The target is a WGR domain-containing protein from Corallococcus.

Target sequence: MSHFLANEALRSVVLYHPKPTEGWRYAVYTRKGGILDGRLLDSTPSTSFDEAQARMEQKLVELFGRPSTLRWEETSPGWWTGEALDGEA

Starting nanobody, numbered sequentially along the chain: QVQLVESGGGLVQAGDSLRLSCAASGRGFSRHYYGWFRQALGKEREFVAVIDSSGGRTYYTDSVKGRFTISRDNAKNTVYLQMNSLKPEDTAVYYCARLDDIYISGYGVYAPDAYWGQGTQVTVSS

The two are predicted to dock like this:
């Protein structure tokens, strides 16, 4: 389904390795409290954060139908949080 | 590629119990969410239950809470749905799903990228 979250507002994304031997997973949080939990298909433990971030941001465009600006921070080893900047008023 | 094979459906009477099983093939069983959805004649497929990768978190549609229990056995690559106190309204084809992602909101639970089994018929007579 194209633009599944078009009527939602992005709050944040967590992008992480669940274990050191696994690829990347994500949790996308919307401002009304929705959570999309999934995985980056075909990612591996050696997939860099820069690649994972780029793939996640492309998926966000597909989900919301528009680009988002995120500030990313590694909150613990292998765990990154991107906070949406366009939701500030 | 993943294959999901449901079993355990059948014809039962209201008040009976039934246990559905879903055998999953393919790698990575322990990393995925699994769920059960159902489709009654003439209706859209609807969410029934989902269980996270560890088995620690479960979610149910309101009409089955307290009656149905989803569980998983990672050693057997199998997901179960225990259905107690069955009602005629539970009559449907029940589908197992492997979920690459899951959206949980105040309006419901959705599986935009699910892989589906073939389904098993459950018929509950009054």
């Amino acid at each position: 389904m194209s633009h599944f979250l078009a009527n939602e507002a992005l709050r944040s994304v967590v992008l992480y390795h669940p274990k050191p031997t696994e690829g990347w997973r994500y949790a996308v949080y919307t401002r009304k409290g929705g959570i999309l939990d999934g995985r980056l298909l075909d990612s591996t433990p050696s997939t860099s954060f820069d690649e994972a971030q780029a793939r996640m941001e492309q998926k966000l465009v597909e989900l919301f139908g528009r680009p988002s600006t995120l500030r990313w921070e590694e909150t613990s080893p292998g765990w990154w949080t991107g906070e949406a900047l366009d939701g500030e008023a | 590629q993943v294959q999901l094979v449901e079993s355990g459906g059948g014809l039962v009477q209201a008040g009976d119990s039934l246990r559905l099983s879903c055998a999953a093939s393919g790698r990575g069983f322990s990393r995925h969410y699994y769920g059960w959805f159902r489709q009654a004649l003439g209706k859209e497929r609807e969410f029934v239950a989902v269980i996270d990768s560890s088995g620690g978190r479960t979610y149910y549609t309101d009409s089955v809470k307290g009656r149905f229990t989803i569980s998983r056995d990672n050693a057997k690559n199998t997901v179960y749905l225990q259905m107690n106190s069955l009602k005629p309204e539970d009559t449907a084809v029940y589908y197992c799903a492997r979920l690459d992602d899951i959206y949980i909101s105040g309006y419901g639970v959705y599986a935009p990228d699910a892989y589906w089994g073939q389904g098993t018929q459950v018929t509950v007579s009054s």

Every structure and binding outcome described here comes from computation, not experimental measurement.

The first variant pairs R31D in CDR1 with D52S in CDR2, which makes for a worse predicted binder. The binder's Arg31 sits near the target's Arg39, a like charge, and its Asp52 has no steady partner. Aspartate might be expected to relieve that repulsion, but the variant has no reliable modelled position on the target, and neither substitution can be blamed alone.

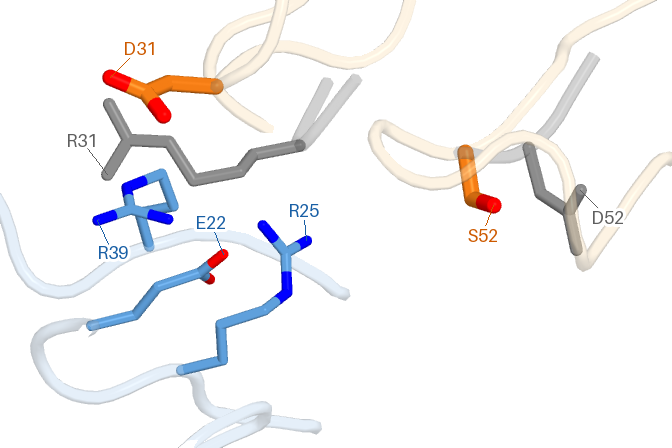
R31D and D52S near target Glu22, Arg25 and Arg39, with old side chains gray, new ones orange and target residues blue, as in every close-up. Only one of the repeated predictions is pictured each time, with dashes for its possible hydrogen bonds; some don't hold up in repeat predictions, and the text doesn't count them.

As a result of Y103W in CDR3, predicted affinity decreases. The binder's Tyr103 nestles against target Phe4, Leu5, Gly34, Ile35 and Leu36 and hydrogen-bonds to Glu8. Tryptophan is larger and lacks the hydroxyl. Its complex is too uncertain to show why it fares poorly in this design.

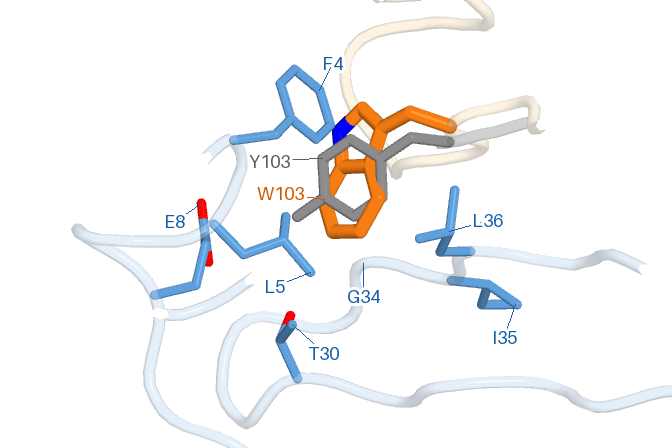
Y103W among target Phe4, Leu5, Glu8 and Gly34 to Leu36.

With S105A and Y110V, both in CDR3, the modelled bond with the target is weaker than in the starting design. The binder's Ser105 only grazes target Gly34, while its Tyr110 rests against target Phe4. Valine offers less surface than an aromatic ring, a possible cost, but no dependable complex emerges to test that idea.

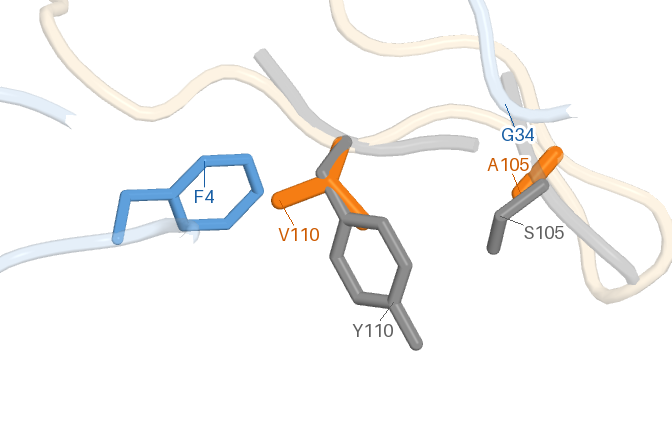
Y110V and S105A beside target Phe4 and Gly34.

The binder with S53D and R57K in CDR2 is predicted to bind more avidly than the starting design. Neither original residue has a steady contact. Now the binder's Asp53 forms salt bridges with target Arg25 and Arg39, and its Asp52 also pairs with Arg25. The new Lys57 lies near that same arginine, a like charge. Acids meeting a basic patch plausibly explain the gain, although the substitutions are not tested apart. Both carry forward in the best design so far.

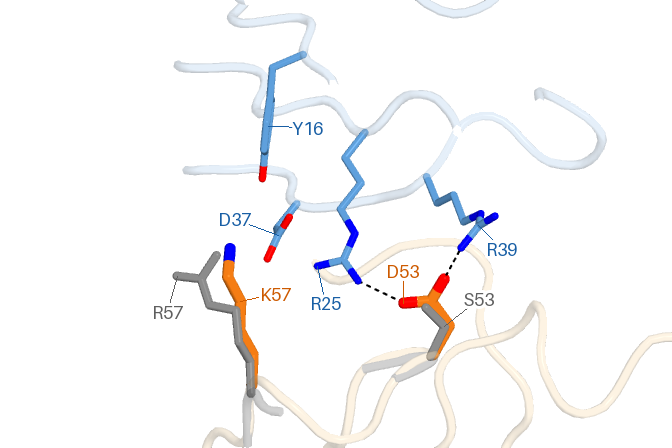
R57K and S53D near target Tyr16, Arg25, Asp37 and Arg39, with the old binder overlaid on the new pose.

Combining I104D and P112H in CDR3 makes for a far worse predicted binder. The binder's Ile104 shares a backbone hydrogen bond with target Ile35, and its Pro112 lies against target Phe4. The variant cannot be placed with confidence. Introducing a charge and a polar ring along this largely nonpolar surface may be costly.

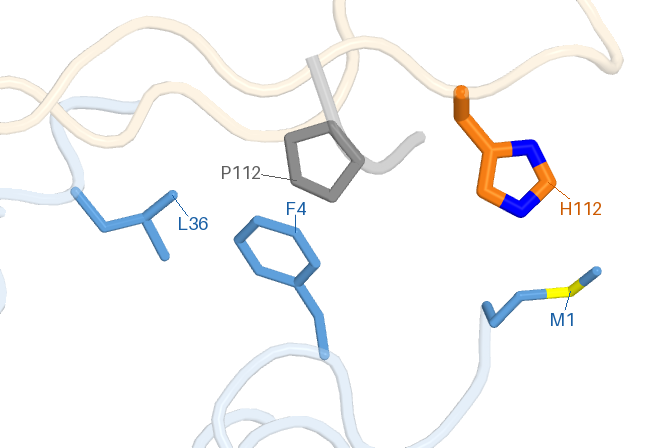
P112H, overlaid on the earlier pose, near target Met1, Phe4 and Leu36.

With Y103R and D113A in CDR3, computed affinity falls sharply. In the best design so far, the binder's Tyr103 keeps its nonpolar neighbours but now touches and hydrogen-bonds to target Thr30. Its Asp113, originally paired with target Lys59, has no steady partner. No trustworthy complex results, and burying arginine's charge in a greasy pocket is the likelier, though unproven, cause.

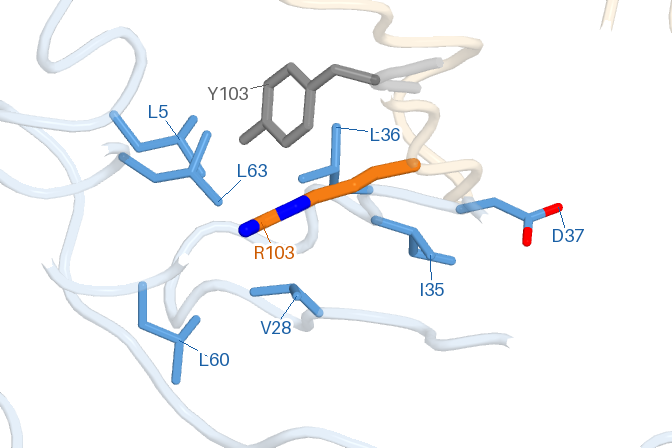
Y103R, overlaid on the earlier pose, near target Leu5, Val28, Ile35, Leu36 and Leu63.

In the variant with D101T and P112A, both in CDR3, the predicted bond is weaker than in the best design so far. The binder's Thr101 keeps aspartate's hydrogen bond to target Tyr26 and its contact with Leu36, and adds one with Met1. It loses the packing against Tyr26 and the salt bridge to Lys59. The binder's Ala112 still touches target Phe4. Elsewhere, binder Tyr33 and Asp52 let go of target Gly38 and Arg25, respectively, so the cost may be spread across the interface.

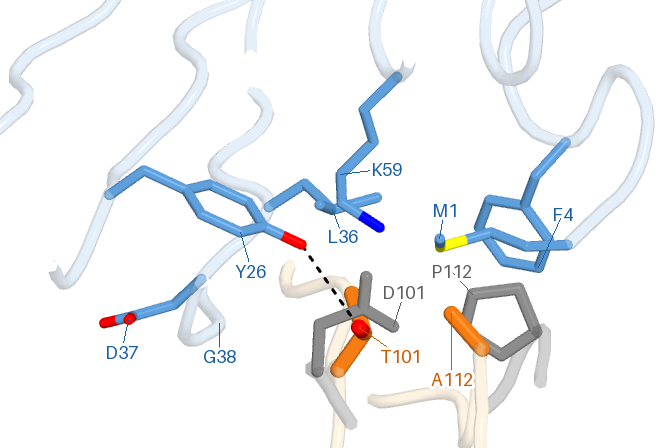
D101T and P112A with target Met1, Phe4, Tyr26, Leu36 and Lys59.

The binder with I102V in CDR3 is expected to bind less avidly than the best design so far. Valine is one carbon shorter than isoleucine and keeps the same backbone hydrogen bond to target Asp37. The only other change is that binder Lys57 no longer crowds target Arg25, so the contacts do not explain the loss.

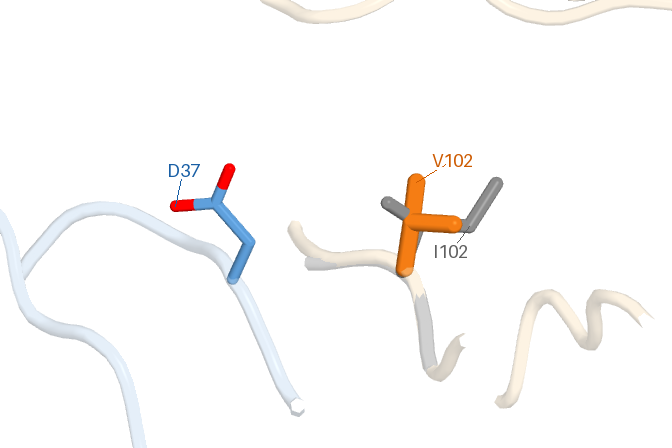
I102V beside target Asp37.

Making I102V together with Y103F gives a far worse predicted binder. This shortens the binder residue that pairs with the backbone of target Asp37 and removes the neighbouring hydroxyl that bonds to target Thr30. The complex is poorly defined, but the drop exceeds that of I102V alone, suggesting that the hydroxyl contributes.

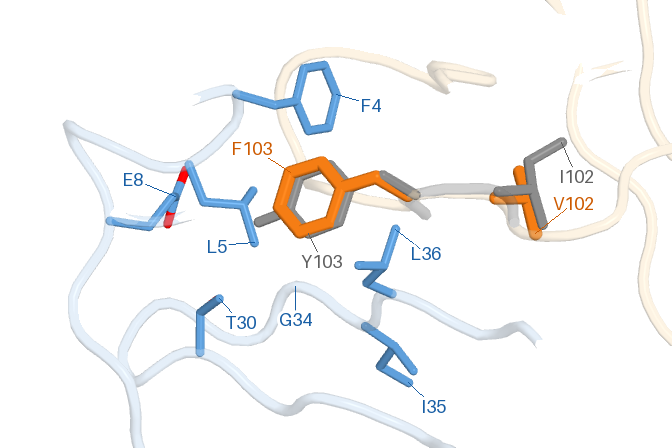
Y103F and I102V near target Phe4, Leu5, Glu8, Thr30 and Leu36.

As a result of Y103F alone, predicted affinity decreases. The binder's phenylalanine touches all the same target residues as tyrosine but cannot hydrogen-bond to Thr30. For a ring of this size, the hydroxyl therefore seems worth having. Each of the two conservative substitutions costs something alone, and together they cost more.

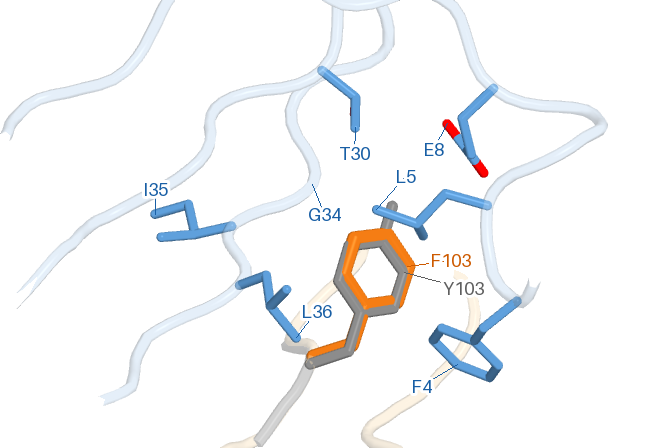
Y103F among target Phe4, Leu5, Glu8, Thr30 and Gly34 to Leu36.

With I102T and P112N in CDR3, the modelled bond is much weaker than in the best design so far. The binder's Ile102, paired with the backbone of target Asp37, and its Pro112, against target Phe4, both become polar. No convincing arrangement is found. Lost nonpolar surface or a looser loop without proline could be responsible.

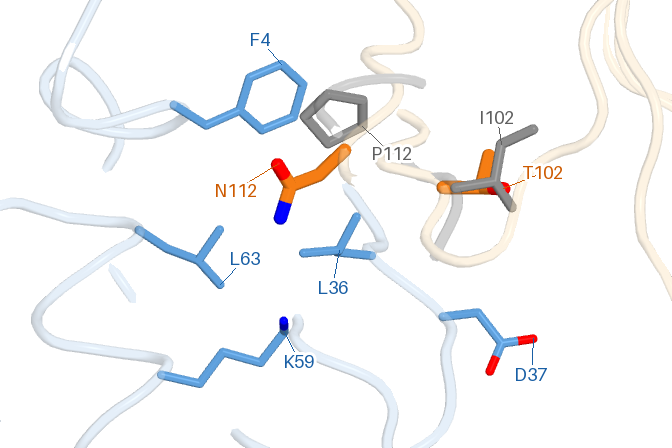
I102T and P112N near target Phe4, Leu36, Asp37, Lys59 and Leu63.

The binder with R31D and H32Y in CDR1 is predicted to bind more avidly than the best design so far. Its Arg31 pairs with target Asp42 but sits close to the like charge of Arg39. Asp31 exchanges this for a salt bridge and a backbone hydrogen bond with Arg39. The binder's Tyr32 leans on target Leu41, which histidine only brushes. Better charge matching and fuller packing may both help. R31D also appears in the first variant, in different company, so its value may depend on context. Both substitutions are kept.

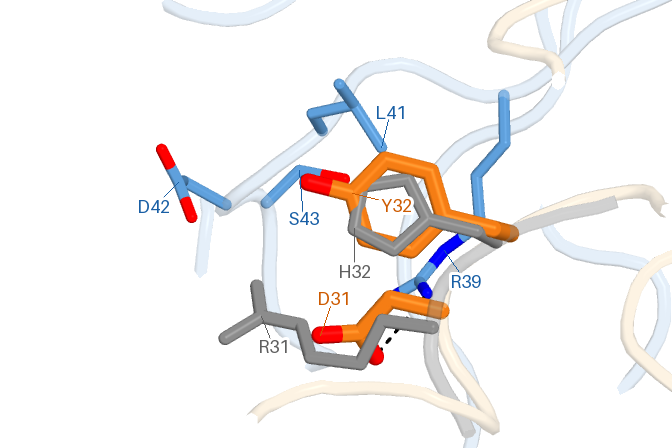
R31D and H32Y with target Arg39, Leu41, Asp42 and Ser43.

The CDR2 pair D53R and S54F makes for a far worse predicted binder. The binder's Asp53 bridges target Arg25 and Arg39, and its Ser54 hydrogen-bonds to Arg25. The variant has no reliable placement, but the chemistry suggests why: arginine brings positive charge to a positive patch, and phenylalanine's side chain cannot replace serine's hydrogen bond.

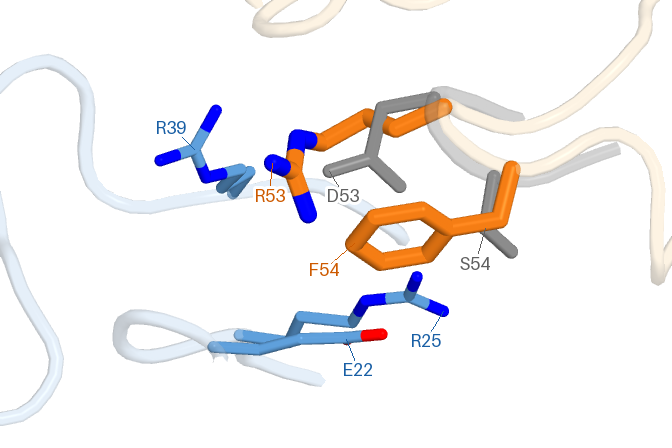
D53R and S54F, overlaid on the earlier pose, near target Glu22, Arg25 and Arg39.

With D31E in CDR1, computed affinity holds about level. The binder's longer Glu31 loses aspartate's salt bridge and hydrogen bond with target Arg39 and approaches the like charge of target Asp42. These contacts look poorer and do not explain the tie, which hints that the bridge is not essential. Asp31 stays.

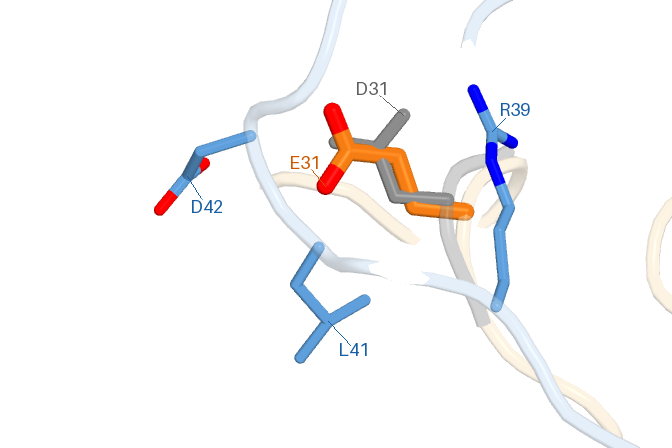
D31E near target Arg39, Leu41 and Asp42.

In the D100E variant, the predicted bond is stronger than in the best design so far. The binder's Asp100, in CDR3, only skims target Tyr26, Gly38, Arg39 and Leu41. Glutamate forms a salt bridge with Lys59, rests against Leu41 and shares a backbone hydrogen bond with Arg39. Its extra methylene probably supplies the reach to the lysine. Meanwhile, binder Tyr103 regains its hydrogen bond to target Glu8, and binder Asp113 loses one to the backbone of target Met1. Glu100 carries forward.

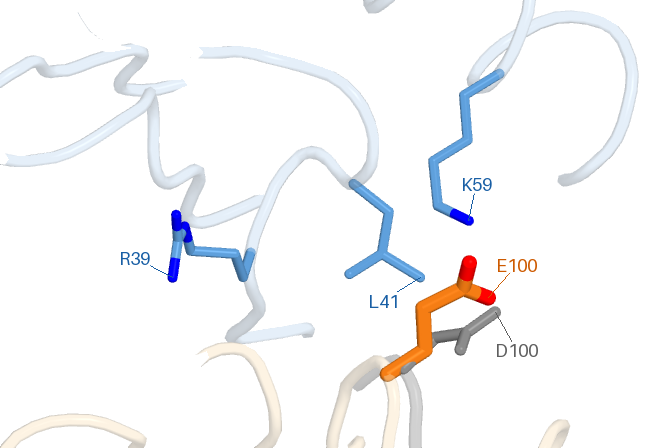
D100E with target Arg39, Leu41 and Lys59.

The binder with D101A and Y103W in CDR3 is expected to bind more avidly than the best design so far. Its Ala101 keeps contact with target Leu36 but gives up Tyr26 and Lys59, both of which binder Glu100 engages in this variant. Trp103 loses tyrosine's hydrogen bonds to target Glu8 and Thr30, yet retains the packing and extends it to Glu8. Binder Tyr33 and Pro112 gain contacts with target Arg39 and Met1, respectively, while binder Asp52 leaves Arg25 and Tyr110 leaves Phe4.

Y103W alone lowers the starting design's predicted affinity, so tryptophan is not simply the better residue. Perhaps Glu100 makes the neighbouring acid dispensable, and alanine lets the loop settle around a larger ring. The pair is kept without either earning separate credit.

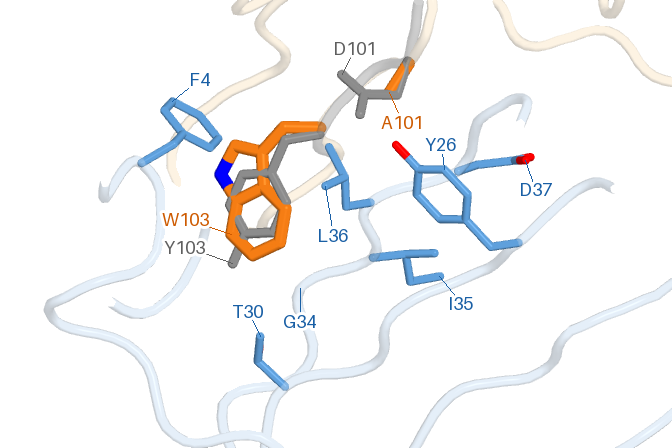
Y103W and D101A with target Phe4, Tyr26, Thr30 and Gly34 to Asp37.

Combining Y33Q in CDR1 with E100D in CDR3 makes for a far worse predicted binder. The binder's Gln33 keeps a hydrogen bond to target Asp37 but loses tyrosine's packing along Asp37, Gly38 and Arg39 and its bond to the Gly38 backbone. The binder's Asp100 retains the Arg39 backbone bond and the Leu41 contact but no longer reaches target Tyr26 or Lys59, consistent with length mattering here. The disruption spreads, as binder Asp31, Tyr32 and Asp53 lose their respective holds on target Arg39, Leu41 and Arg25.

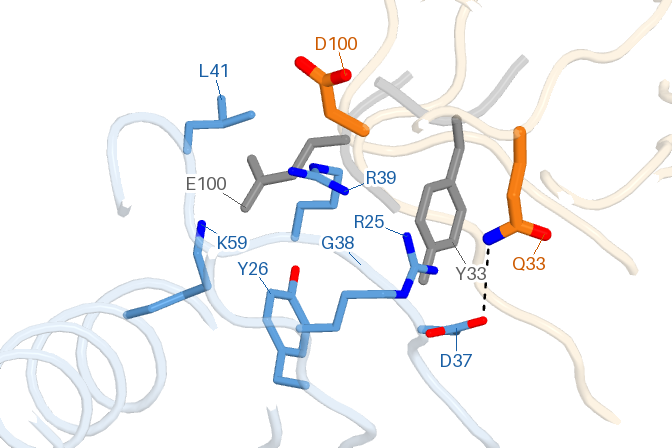
E100D and Y33Q with target Tyr26, Asp37 to Arg39, Leu41 and Lys59.

As a result of D53A and K57H in CDR2, predicted affinity drops steeply. In the best design so far, binder Asp53 bridges target Arg25 and Arg39, while binder Lys57 now hydrogen-bonds to target Tyr16 and forms a salt bridge with Asp37. Neither alanine nor histidine makes a steady contact. Binder Asp52 returns to Arg25, but binder Tyr33 and Glu100 lose contacts with Arg39. Removing complementary charges from both positions probably accounts for much of the fall.

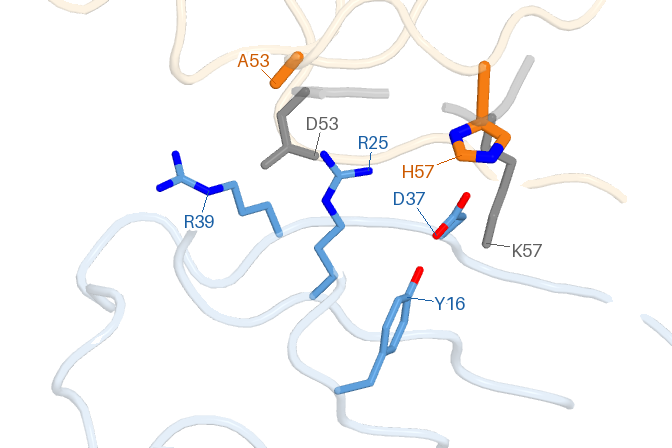
D53A and K57H near target Tyr16, Arg25, Asp37 and Arg39.

The best design overall carries R31D, H32Y, S53D, R57K, D100E, D101A and Y103W. Its interface is modelled with confidence, and it is predicted to bind far better than the starting nanobody.

Final sequence: QVQLVESGGGLVQAGDSLRLSCAASGRGFSDYYYGWFRQALGKEREFVAVIDDSGGKTYYTDSVKGRFTISRDNAKNTVYLQMNSLKPEDTAVYYCARLEAIWISGYGVYAPDAYWGQGTQVTVSS

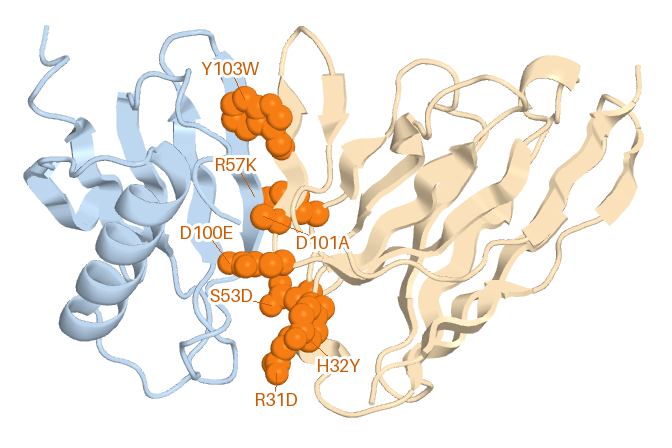
The final complex, with the target pale blue, the binder pale orange and side chains that differ from the start as orange spheres.

The predictions favor a binder whose CDR3 runs along the target's strand, with the backbones of binder Ile102 and Ile104 bonded to target Asp37 and Ile35. Between them, binder position 103 needs a large aromatic side chain for the pocket around target Phe4, Leu5, Thr30 and Leu36. Tyrosine is preferred to phenylalanine, and tryptophan is favored only in the later design, alongside Ala101. Binder Pro112 covers target Met1 and Phe4, while the rings of binder Tyr32 and Tyr33 cover target Leu41 and Asp37 to Arg39.

Around this core, the predictions favor matched charges. Binder position 53 suits aspartate, facing target Arg25 and Arg39 with support from binder Ser54, and position 31 accepts either acid. Position 100 suits glutamate, long enough to reach target Lys59 and Tyr26. Binder Lys57 meets target Asp37, which also hydrogen-bonds to binder Tyr59.

They disfavor shortening binder Ile102, even to valine. On the less direct evidence of paired substitutions, they also disfavor charged or small polar side chains at binder positions 102 to 104, polar replacements for Pro112, loss of the Tyr33 ring, and a neutral or positive residue at position 53.